# Antibody Fv variants against hydroxysteroid dehydrogenase-like protein 2

The target is hydroxysteroid dehydrogenase-like protein 2 from Bacteroidota. Its site combines a largely hydrophobic helical patch with neighbouring strands and loops that carry lysines.

Target sequence: MNVREFLMDLPSKISPEAIEGKESLFHFLISGEEGGNFTARIKDGKAEVIEGLEDEPKCVIKTSDSVFSKILSGKQNPQMAVFTGKLKISNLSEMMKFAKVLGLM

Starting Fv: VH: EVQLVESGAEVKKPGSSVKVSCKASGYTFDIYRDHWVRQAPGQGLEWMGGIAPMFGKTYYAQKFQGRVTITADESTSTAYMELSSLRSEDTAVYYCARLYNTLDELNFVWGQGTTVTVSS VL: QSALTQPASVSGSLGQSVTISCTGTSSDFGDDNAVSWYQQHPGKAPNLMIYETTRSSGVSNRFSGSKSGNTASLTISGLQAEDEADYYCSSLPEGFKIVFGGGTKLTVL

The two are predicted to dock like this:
């Protein structure tokens, strides 16, 4: 249920096949005690996540540690979280390309 | 900011239909839902239904199921609500309203309202 | 489909505070359902004032919202003449419908 651990471990869990030929950059702004700010970079068949906000994001994802944890555990429908404002996304089409690998689908 | 402009007032006979349009302008967002809410003279707000075009979903209040049709034309940024089998009790102001969010806030913006009068 | 319960009217004097209540069922006010407040002046469309506890852009900090159990409250402090209007609450259950309260007429004395 730890969102920081999930995001920091994400590169080790992403299939290279799922991101082959794709390039993107995400900022995660996660509020709450178990949250933080993160940059996820996808390039050259590899993913990388660092703590902090670097570079220009193609998509910003803003939510709370509790909401994100519930989405990851299947206890919160991500579409409904978007509708209710609990999950804010600056670029829906970019997010949808990577939704599964980011744990948002 | 989003602005919603509705079509003009209508006078209708019982048994007919009315179709109200709602055109959105200004900065628009990918993630939004358009709602239709009516208000009879001297009465409160009554939800009729809504549409989320980006997700292909339409919702109707049970009271209006079978009489209301809500659609959207994304190419013209226009939503529509059609109410059939009109009766005098359908005399009301019909509002469209858009619920959308940014990274910083959630907004619920209303059109100016369309007066529909049903009389014999 | 039941409306949320609001008092029909409330009044307060200039400079004072008033609180408008909004009561629903547990299904209306479940943990994840947002409660919103709207202001409507005569002849005008409603205007969003509060979503959950967050004020809509441009709304004075004199307006605040809270929720406890199945009751939400809108508090307006430092009453001004222009606050005289109808006020509605709503619950926004996840993805399905909007449930409105019956409305409260605020009179500023």
């Amino acid at each position: 249920m730890n969102v920081r651990e999930f995001l920091m471990d994400l590169p080790s869990k992403i299939s290279p096949e799922a991101i082959e030929g794709k390039e993107s950059l995400f900022h995660f702004l996660i509020s709450g005690e178990e949250g933080g700010n993160f940059t996820a970079r996808i390039k050259d068949g590899k993913a990388e996540v660092i703590e902090g906000l670097e570079d220009e994001p193609k998509c910003v994802i803003k939510t709370s540690d509790s909401v994100f944890s519930k989405i990851l555990s299947g206890k919160q429908n991500p579409q409904m979280a978007v509708f209710t404002g609990k999950l804010k996304i600056s670029n829906l089409s970019e997010m949808m390309k990577f939704a599964k690998v980011l744990g948002l689908m | 900011e989003v602005q919603l402009v509705e079509s003009g007032a209508e006078v209708k006979k019982p048994g007919s239909s009315v179709k109200v349009s709602c055109k959105a302008s200004g900065y628009t967002f990918d993630i939004y839902r358009d709602h239709w809410v009516r208000q009879a003279p001297g009465q409160g707000l009554e939800w009729m239904g809504g549409i989320a075009p980006m997700f292909g979903k339409t919702y109707y209040a049970q009271k209006f199921q079978g009489r209301v049709t809500i659609t959207a034309d994304e190419s013209t940024s226009t939503a529509y609500m059609e109410l059939s089998s009109l009766r005098s009790e359908d005399t009301a102001v019909y509002y469209c309203a858009r619920l959308y969010n940014t990274l910083d806030e959630l907004n619920f913006v209303w059109g100016q309202g369309t007066t529909v009068t049903v009389s014999s | 489909q039941s409306a949320l319960t609001q008092p029909a009217s409330v009044s307060g004097s200039l400079g004072q505070s008033v609180t408008i209540s909004c009561t629903g069922t547990s299904s209306d006010f479940g943990d994840d359902n947002a409660v919103s407040w709207y202001q409507q002046h005569p002849g005008k469309a409603p205007n969003l004032m509060i979503y959950e506890t967050t004020r809509s852009s441009g709304v004075s900090n004199r307006f605040s919202g809270s929720k406890s159990g199945n009751t939400a409250s809108l508090t307006i402090s430092g009453l001004q003449a222009e606050d005289e209007a109808d006020y509605y609450c709503s619950s926004l259950p996840e993805g399905f419908k909007i449930v409105f309260g019956g409305g409260t007429k605020l009179t500023v004395l």

Every structure and binding outcome here comes from computation rather than experiment. Numbering is sequential along each chain. Binder residues are marked VH or VL, and unmarked residues belong to the target. A script chooses the mutations and applies them to the baseline, the best design so far.

At the start, VH I31, VH A52, VH M54 and VH F55 cover the helical patch of Q79, V82, F83 and L92, while VH L103 lies across V60, K88 and S90. VH N101 and VL Y51 hydrogen-bond to the target backbone. Salt bridges join VH D104 to K62 and VL D32 to K86.

## The helical patch and its rim

The predicted affinity of VH I31->L/VH R33->V/VH F55->Y/VL E94->H, set against the baseline, comes out behind. In the baseline, VH I31 rests on V82 and L92, and VH F55 on Q79 and F83, while VH R33 and VL E94 only graze F83 and M80, respectively. Altered branching and an added hydroxyl may disturb the hydrophobic fit, but the mutant cannot be placed reliably on the target, so its contacts are unknown.

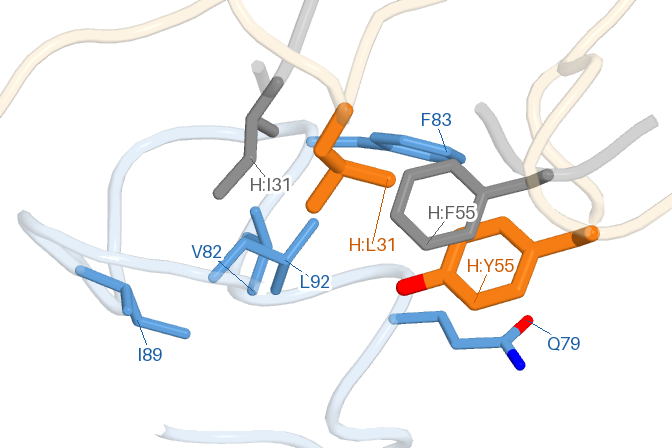
VH I31->L and VH F55->Y near Q79, V82, F83 and L92, with old side chains gray, new ones orange and target residues blue. The close-ups each come from a single predicted structure, whose polar contacts are dashed; the description keeps to bonds found in a majority of the models.

The binder bearing VH D30->M/VH A52->V is predicted to engage the target far less tightly than the baseline does. VH D30 lies against L92, and VH A52 against F83. No dependable complex emerges, though one possibility is that valine is too bulky where alanine meets the ring.

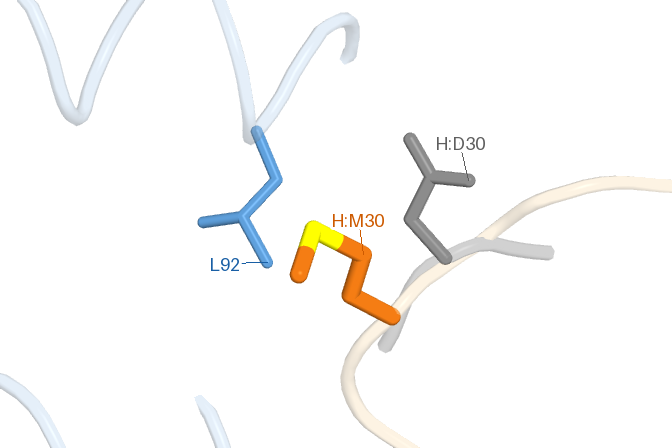
VH D30->M beside target L92.

Introducing VH F55->K/VH L103->D/VL D32->W/VL Y51->S is expected to lower binding sharply. Two hydrophobic packing residues become charged, the acid paired with K86 disappears, and serine is probably too short to replace the framework tyrosine's bond to the T84 backbone. Any of these could matter, and the binding mode is unresolved.

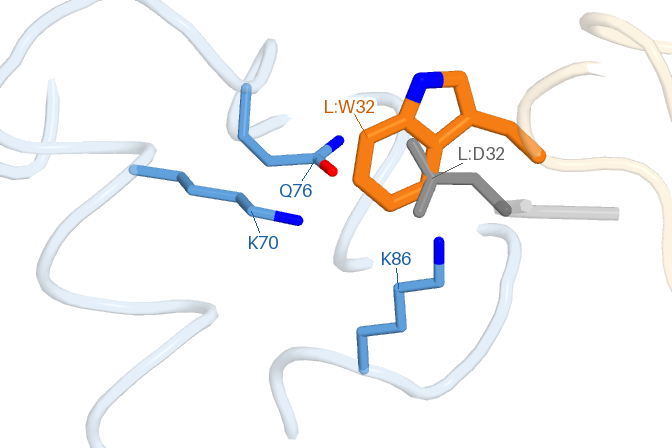
VL D32->W laid onto the baseline pose, near K70, Q76 and K86.

## CDR-H3 and the neighbouring loops

As long as VH L99->F/VH N101->S/VH L103->Y/VH E105->M is included, the binder is predicted to underperform the baseline badly. VH L99 and VH E105 have only marginal contact, with F83 and K88 respectively, whereas VH N101 bonds to the V82 backbone and VH L103 sits against V60. Serine may fall short of that backbone and tyrosine may crowd the strand, although there is no reliable model to check.

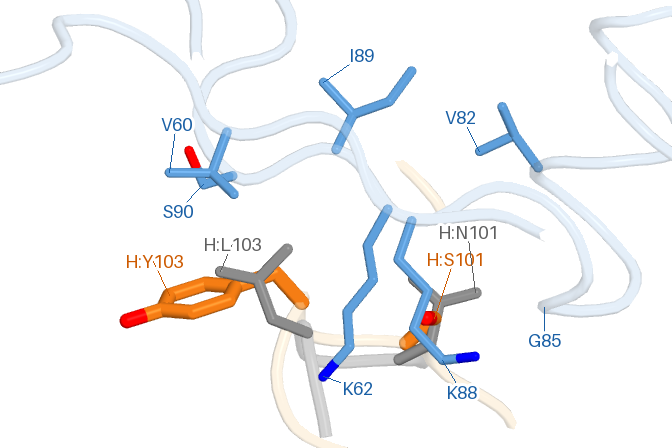
VH L103->Y and VH N101->S with V60, K62, V82, K88 and S90.

The computed affinity of VH M54->F/VH K57->N/VH T102->Y/VL G95->F comes out far behind the baseline. In CDR-H2, VH M54 covers L92 and VH K57 hydrogen-bonds to Q79. VH T102 skims K88, and VL G95 skims M80 and F83. The mutant finds no clear placement, perhaps because the new rings need too much room or asparagine lacks lysine's reach.

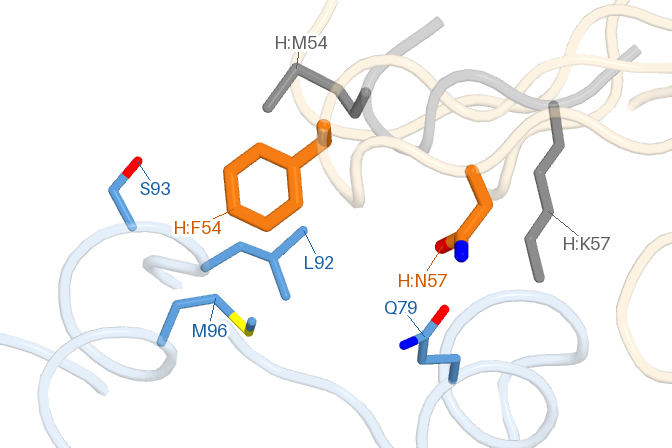
VH M54->F and VH K57->N near Q79 and L92.

With VH I31->W/VH T102->F, the modelled binder engages the target much less tightly than the baseline does. The compact VH I31 fits against V82 and L92, while VH T102 hardly reaches K88. Large aromatics may overfill these spaces, but their orientation is uncertain.

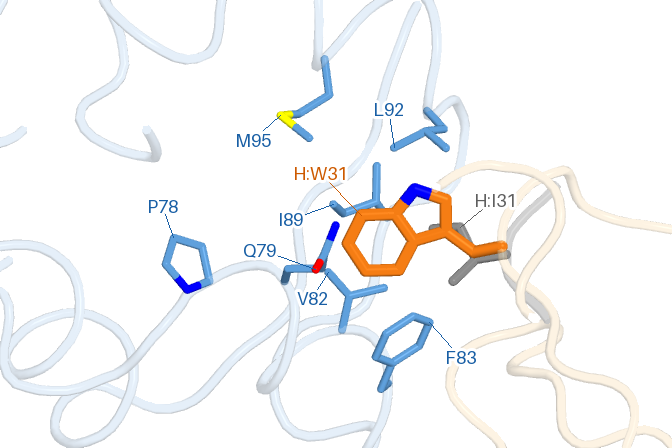
VH I31->W overlaid on the baseline pose, among Q79, V82, F83, I89 and L92.

Introducing VH D30->P/VH A52->S/VH K57->P/VL E94->D greatly lowers predicted binding. Proline cannot supply the lysine's hydrogen bond to Q79, and its rigid backbone could reshape either loop, including the part touching L92. Serine also brings a hydroxyl to the position facing F83. Without a trustworthy structure, these remain possible causes.

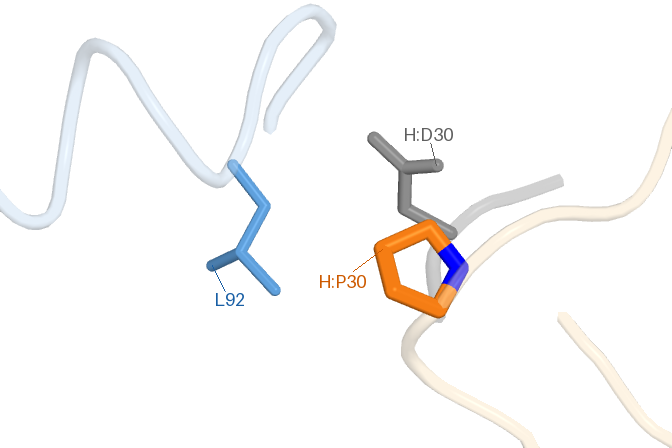
VH D30->P next to target L92.

With VH L103->A/VL E94->T included, the binder is expected to fall far short of the baseline. Alanine probably cannot span V60, K88 and S90 as leucine does. That seems a likelier cost than changing the faint contact between VL E94 and M80, but the mutations are not separated and the new geometry is undetermined.

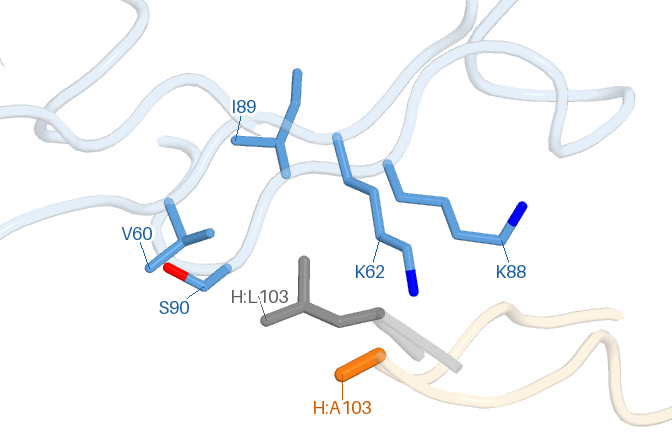
VH L103->A placed on the baseline pose, facing V60, K88 and S90.

The predicted affinity of VH I31->M/VH F55->N/VH L103->I/VL Y51->H trails the baseline by a wide margin. The VH I31 and VH L103 replacements stay hydrophobic but change shape. Asparagine removes the ring covering Q79 and F83, and histidine may miss the T84 backbone. The modelling settles on no convincing arrangement that could distinguish these effects.

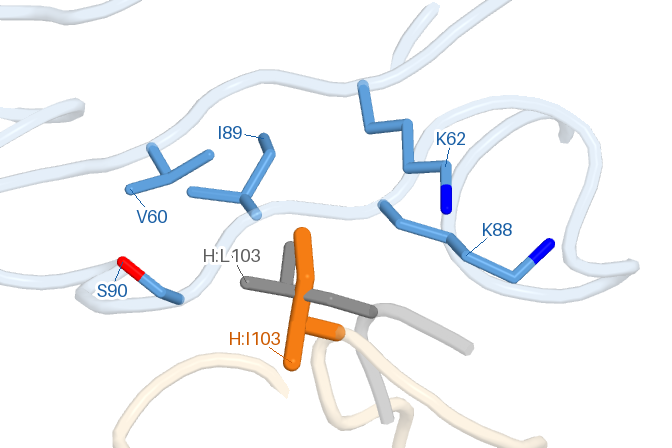
VH L103->I with V60, K62, K88, I89 and S90.

## CDR-H2 together with CDR-H3

The binder bearing VH F55->Q/VH T102->E/VH L106->W/VL E94->S is computed to hold the target far less tightly than the baseline does. Of the original residues, only VH F55 makes substantial contact. VH L106 just brushes F83, T84 and G85. Lost aromatic packing or crowding by tryptophan could be responsible, though the mutant's contacts cannot be assigned.

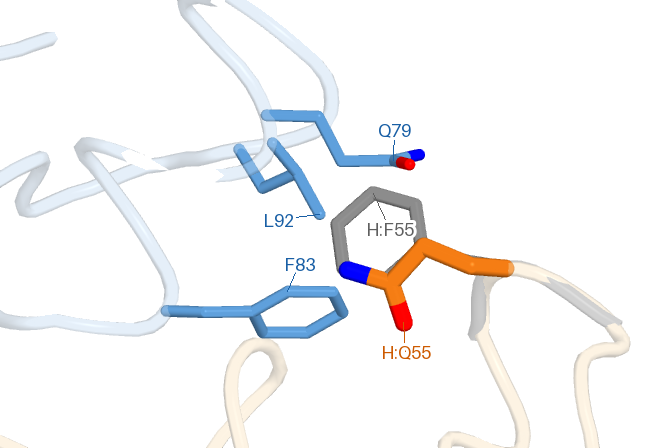
VH F55->Q superimposed on the baseline pose, near Q79, F83 and L92.

Introducing VH F55->N/VH L103->Y is predicted to weaken binding severely. This changes the packing on both the helix at F83 and the strand at V60, and gives no credible complex. Each mutation has appeared in an earlier poor mutant, but never alone, so their separate costs are unknown.

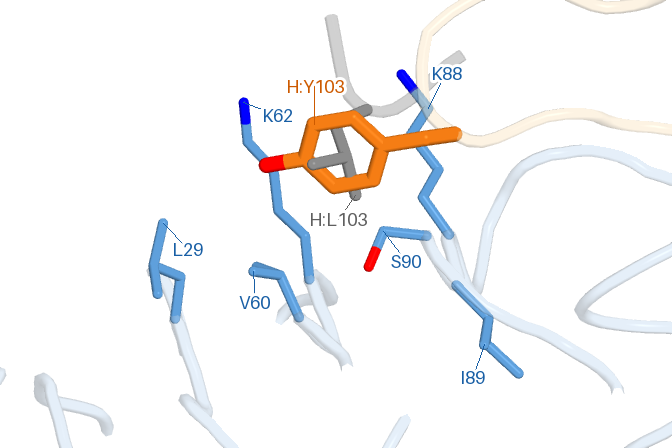
VH L103->Y near V60, K62, K88 and S90.

As long as it carries VH F55->S/VH N101->I/VH T102->Y/VL Y51->T, the binder is expected to underperform the baseline heavily. Isoleucine has no polar side-chain group for the V82 backbone, threonine has less reach toward T84, and serine offers F83 little surface. Weaker anchoring is a reasonable inference, with the bound position left in doubt.

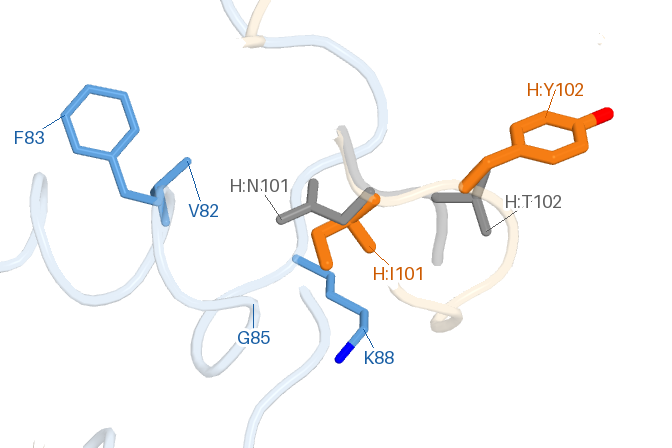
VH N101->I and VH T102->Y laid onto the baseline pose, with V82, F83, G85 and K88.

The modelled affinity of VH F55->Y/VH E105->T/VL D32->T/VL E94->L comes out far behind the baseline. Three acids are removed, including the salt-bridge partner of K86, and the ring facing F83 gains a hydroxyl. Less negative charge may suit this lysine-bearing site poorly, but no firm structure supports that reading.

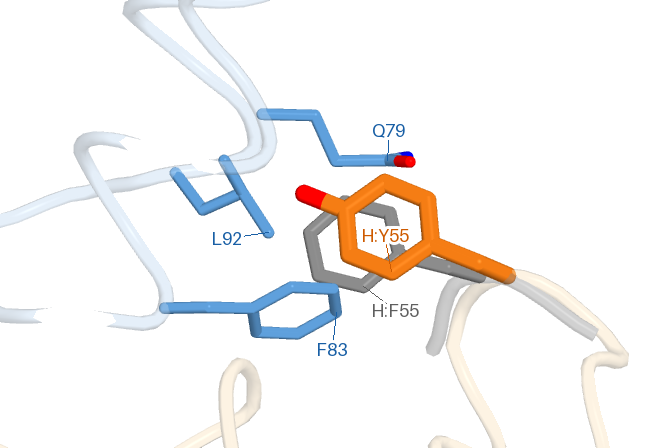
VH F55->Y overlaid on the baseline pose, beside Q79, F83 and L92.

## Around F83, T84 and K86

The binder bearing VH L99->Q/VH L106->V is predicted to engage the target more tightly than the baseline does. Where leucine only grazes F83, VH Q99 hydrogen-bonds to its backbone. The smaller VH V106 stays in light contact with T84 and G85. Elsewhere, VH L103 gains packing against I89, the VL D31 backbone bonds to K86, and VL D32 bonds to Q76.

An amide plausibly suits this CDR-H3 position because it can satisfy a polar backbone group that leucine cannot. Valine may also let the loop settle closer. Both mutations are carried forward in the new baseline.

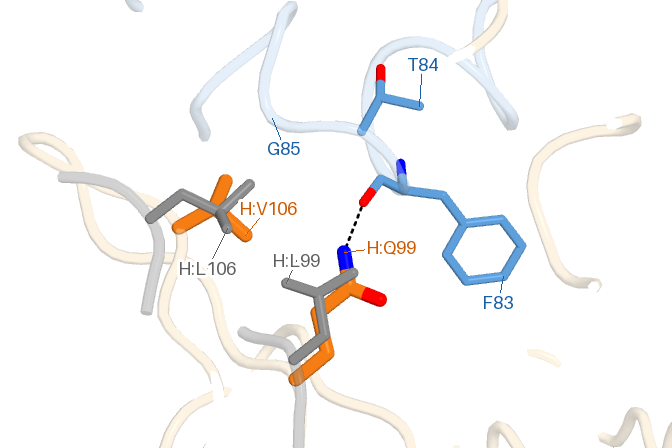
VH L106->V and VH L99->Q with F83, T84 and G85.

Introducing VH R33->F/VH D104->E/VL D32->G/VL N33->S is expected to raise binding greatly. In the current baseline VH R33 lies against F83, and phenylalanine keeps that contact with an uncharged ring, probably a better match for a hydrophobic partner. VH H35 now also meets F83, VH N101 gains a bond to the F83 backbone, and VH F55 shifts from F83 to V82.

Some polar contacts are given up. VH E104 loses the K62 salt bridge and only skims K88. VL G32 lacks the aspartate's Q76 bond and M80 packing, and the VL D31 backbone lets go of K86, although VL S33 keeps its own backbone bond to that lysine. A better fit around F83 may outweigh these losses, but no single mutation can be credited. All four enter the baseline.

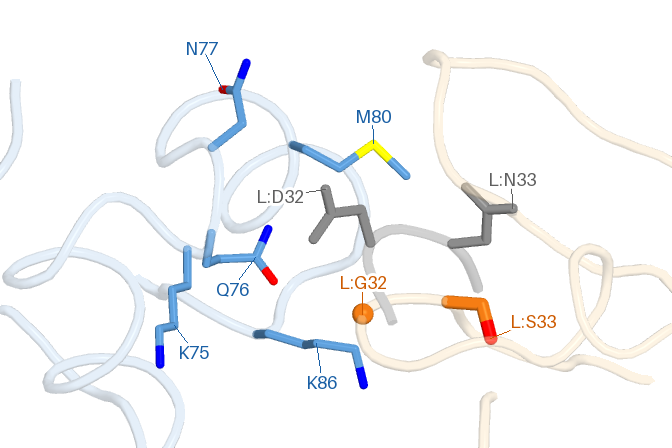
VL D32->G and VL N33->S near Q76, M80 and K86.

With VH D30->M/VL S33->F included, the binder is predicted to underperform this baseline. VH D30 now hydrogen-bonds to the L92 backbone, whereas methionine makes no lasting contact. VL F33 loses the backbone bond to K86, and the VL E52 salt bridge to K86 and VL A34 packing on T84 also disappear. Small polar residues seem to suit these edges better, and neither mutation is kept.

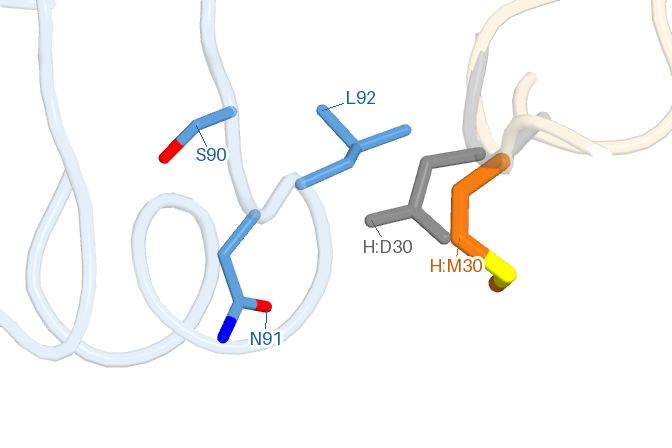
VH D30->M beside S90, N91 and L92.

The computed affinity of VH Q99->M/VL L92->Y, set against the baseline, comes out far behind. Methionine loses the bond to the F83 backbone and, like the original leucine, makes only glancing contact, which supports a role for the amide. In CDR-L3, VL Y92 retains packing on F83 but not T84. VH F33 gains contact with V82, but VH N101 loses its F83 bond, VH L103 leaves I89, and VL E52 parts from K86. The larger tyrosine may contribute by displacing its neighbours. The baseline stands.

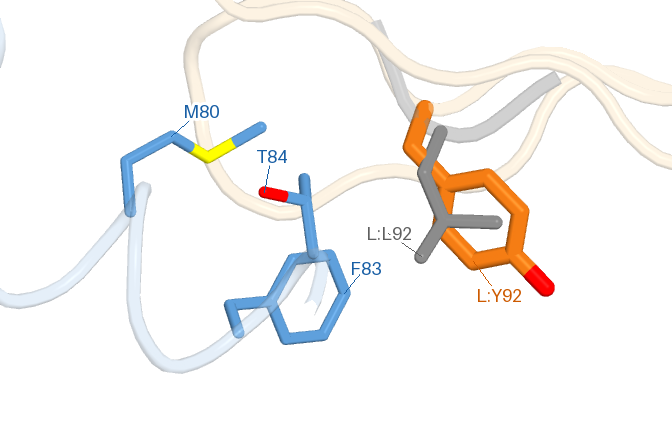
VL L92->Y with M80, F83 and T84.

## The whole interface

The best design is the starting Fv with VH R33->F/VH L99->Q/VH D104->E/VH L106->V/VL D32->G/VL N33->S. Its predicted binding is far better than the start's, and its interface is modelled with confidence.

Final Fv: VH: EVQLVESGAEVKKPGSSVKVSCKASGYTFDIYFDHWVRQAPGQGLEWMGGIAPMFGKTYYAQKFQGRVTITADESTSTAYMELSSLRSEDTAVYYCARQYNTLEEVNFVWGQGTTVTVSS VL: QSALTQPASVSGSLGQSVTISCTGTSSDFGDGSAVSWYQQHPGKAPNLMIYETTRSSGVSNRFSGSKSGNTASLTISGLQAEDEADYYCSSLPEGFKIVFGGGTKLTVL

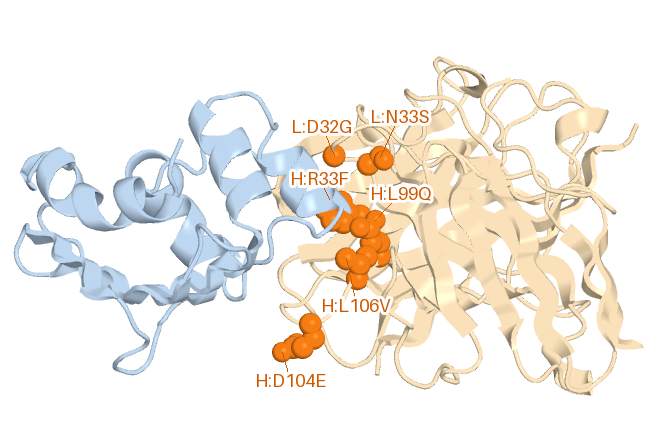
The final complex, with the target pale blue, the binder pale orange and side chains that differ from the start as orange spheres.

The predictions favor a binder that surrounds the F83 ring while hydrogen-bonding to the nearby backbone. VH F33, VH H35, VL L92 and VL F96 supply the packing. The amides of VH Q99 and VH N101 bond to the backbone around V82 and F83, and VL Y51 reaches that of T84.

Around this centre, they favor well-fitted hydrophobic side chains: VH I31 on V82, I89 and L92, VH M54 on L92, VH F55 on Q79 and V82, and VH L103 across V60 and K88 to S90. The rim suits polar partners, with VH D30 at the L92 backbone, VH K57 at Q79, VL S33 at K86, and the acids VL D31 and VL E52 paired with K70 and K86. The K62 salt bridge appears dispensable in this setting.

The predictions argue against swapping the backbone-binding residues for hydrophobic ones, shrinking or charging the packing residues, and adding large rings at lightly contacting positions. Since every mutant combines mutations, these preferences are firmer for the combinations than for any one residue.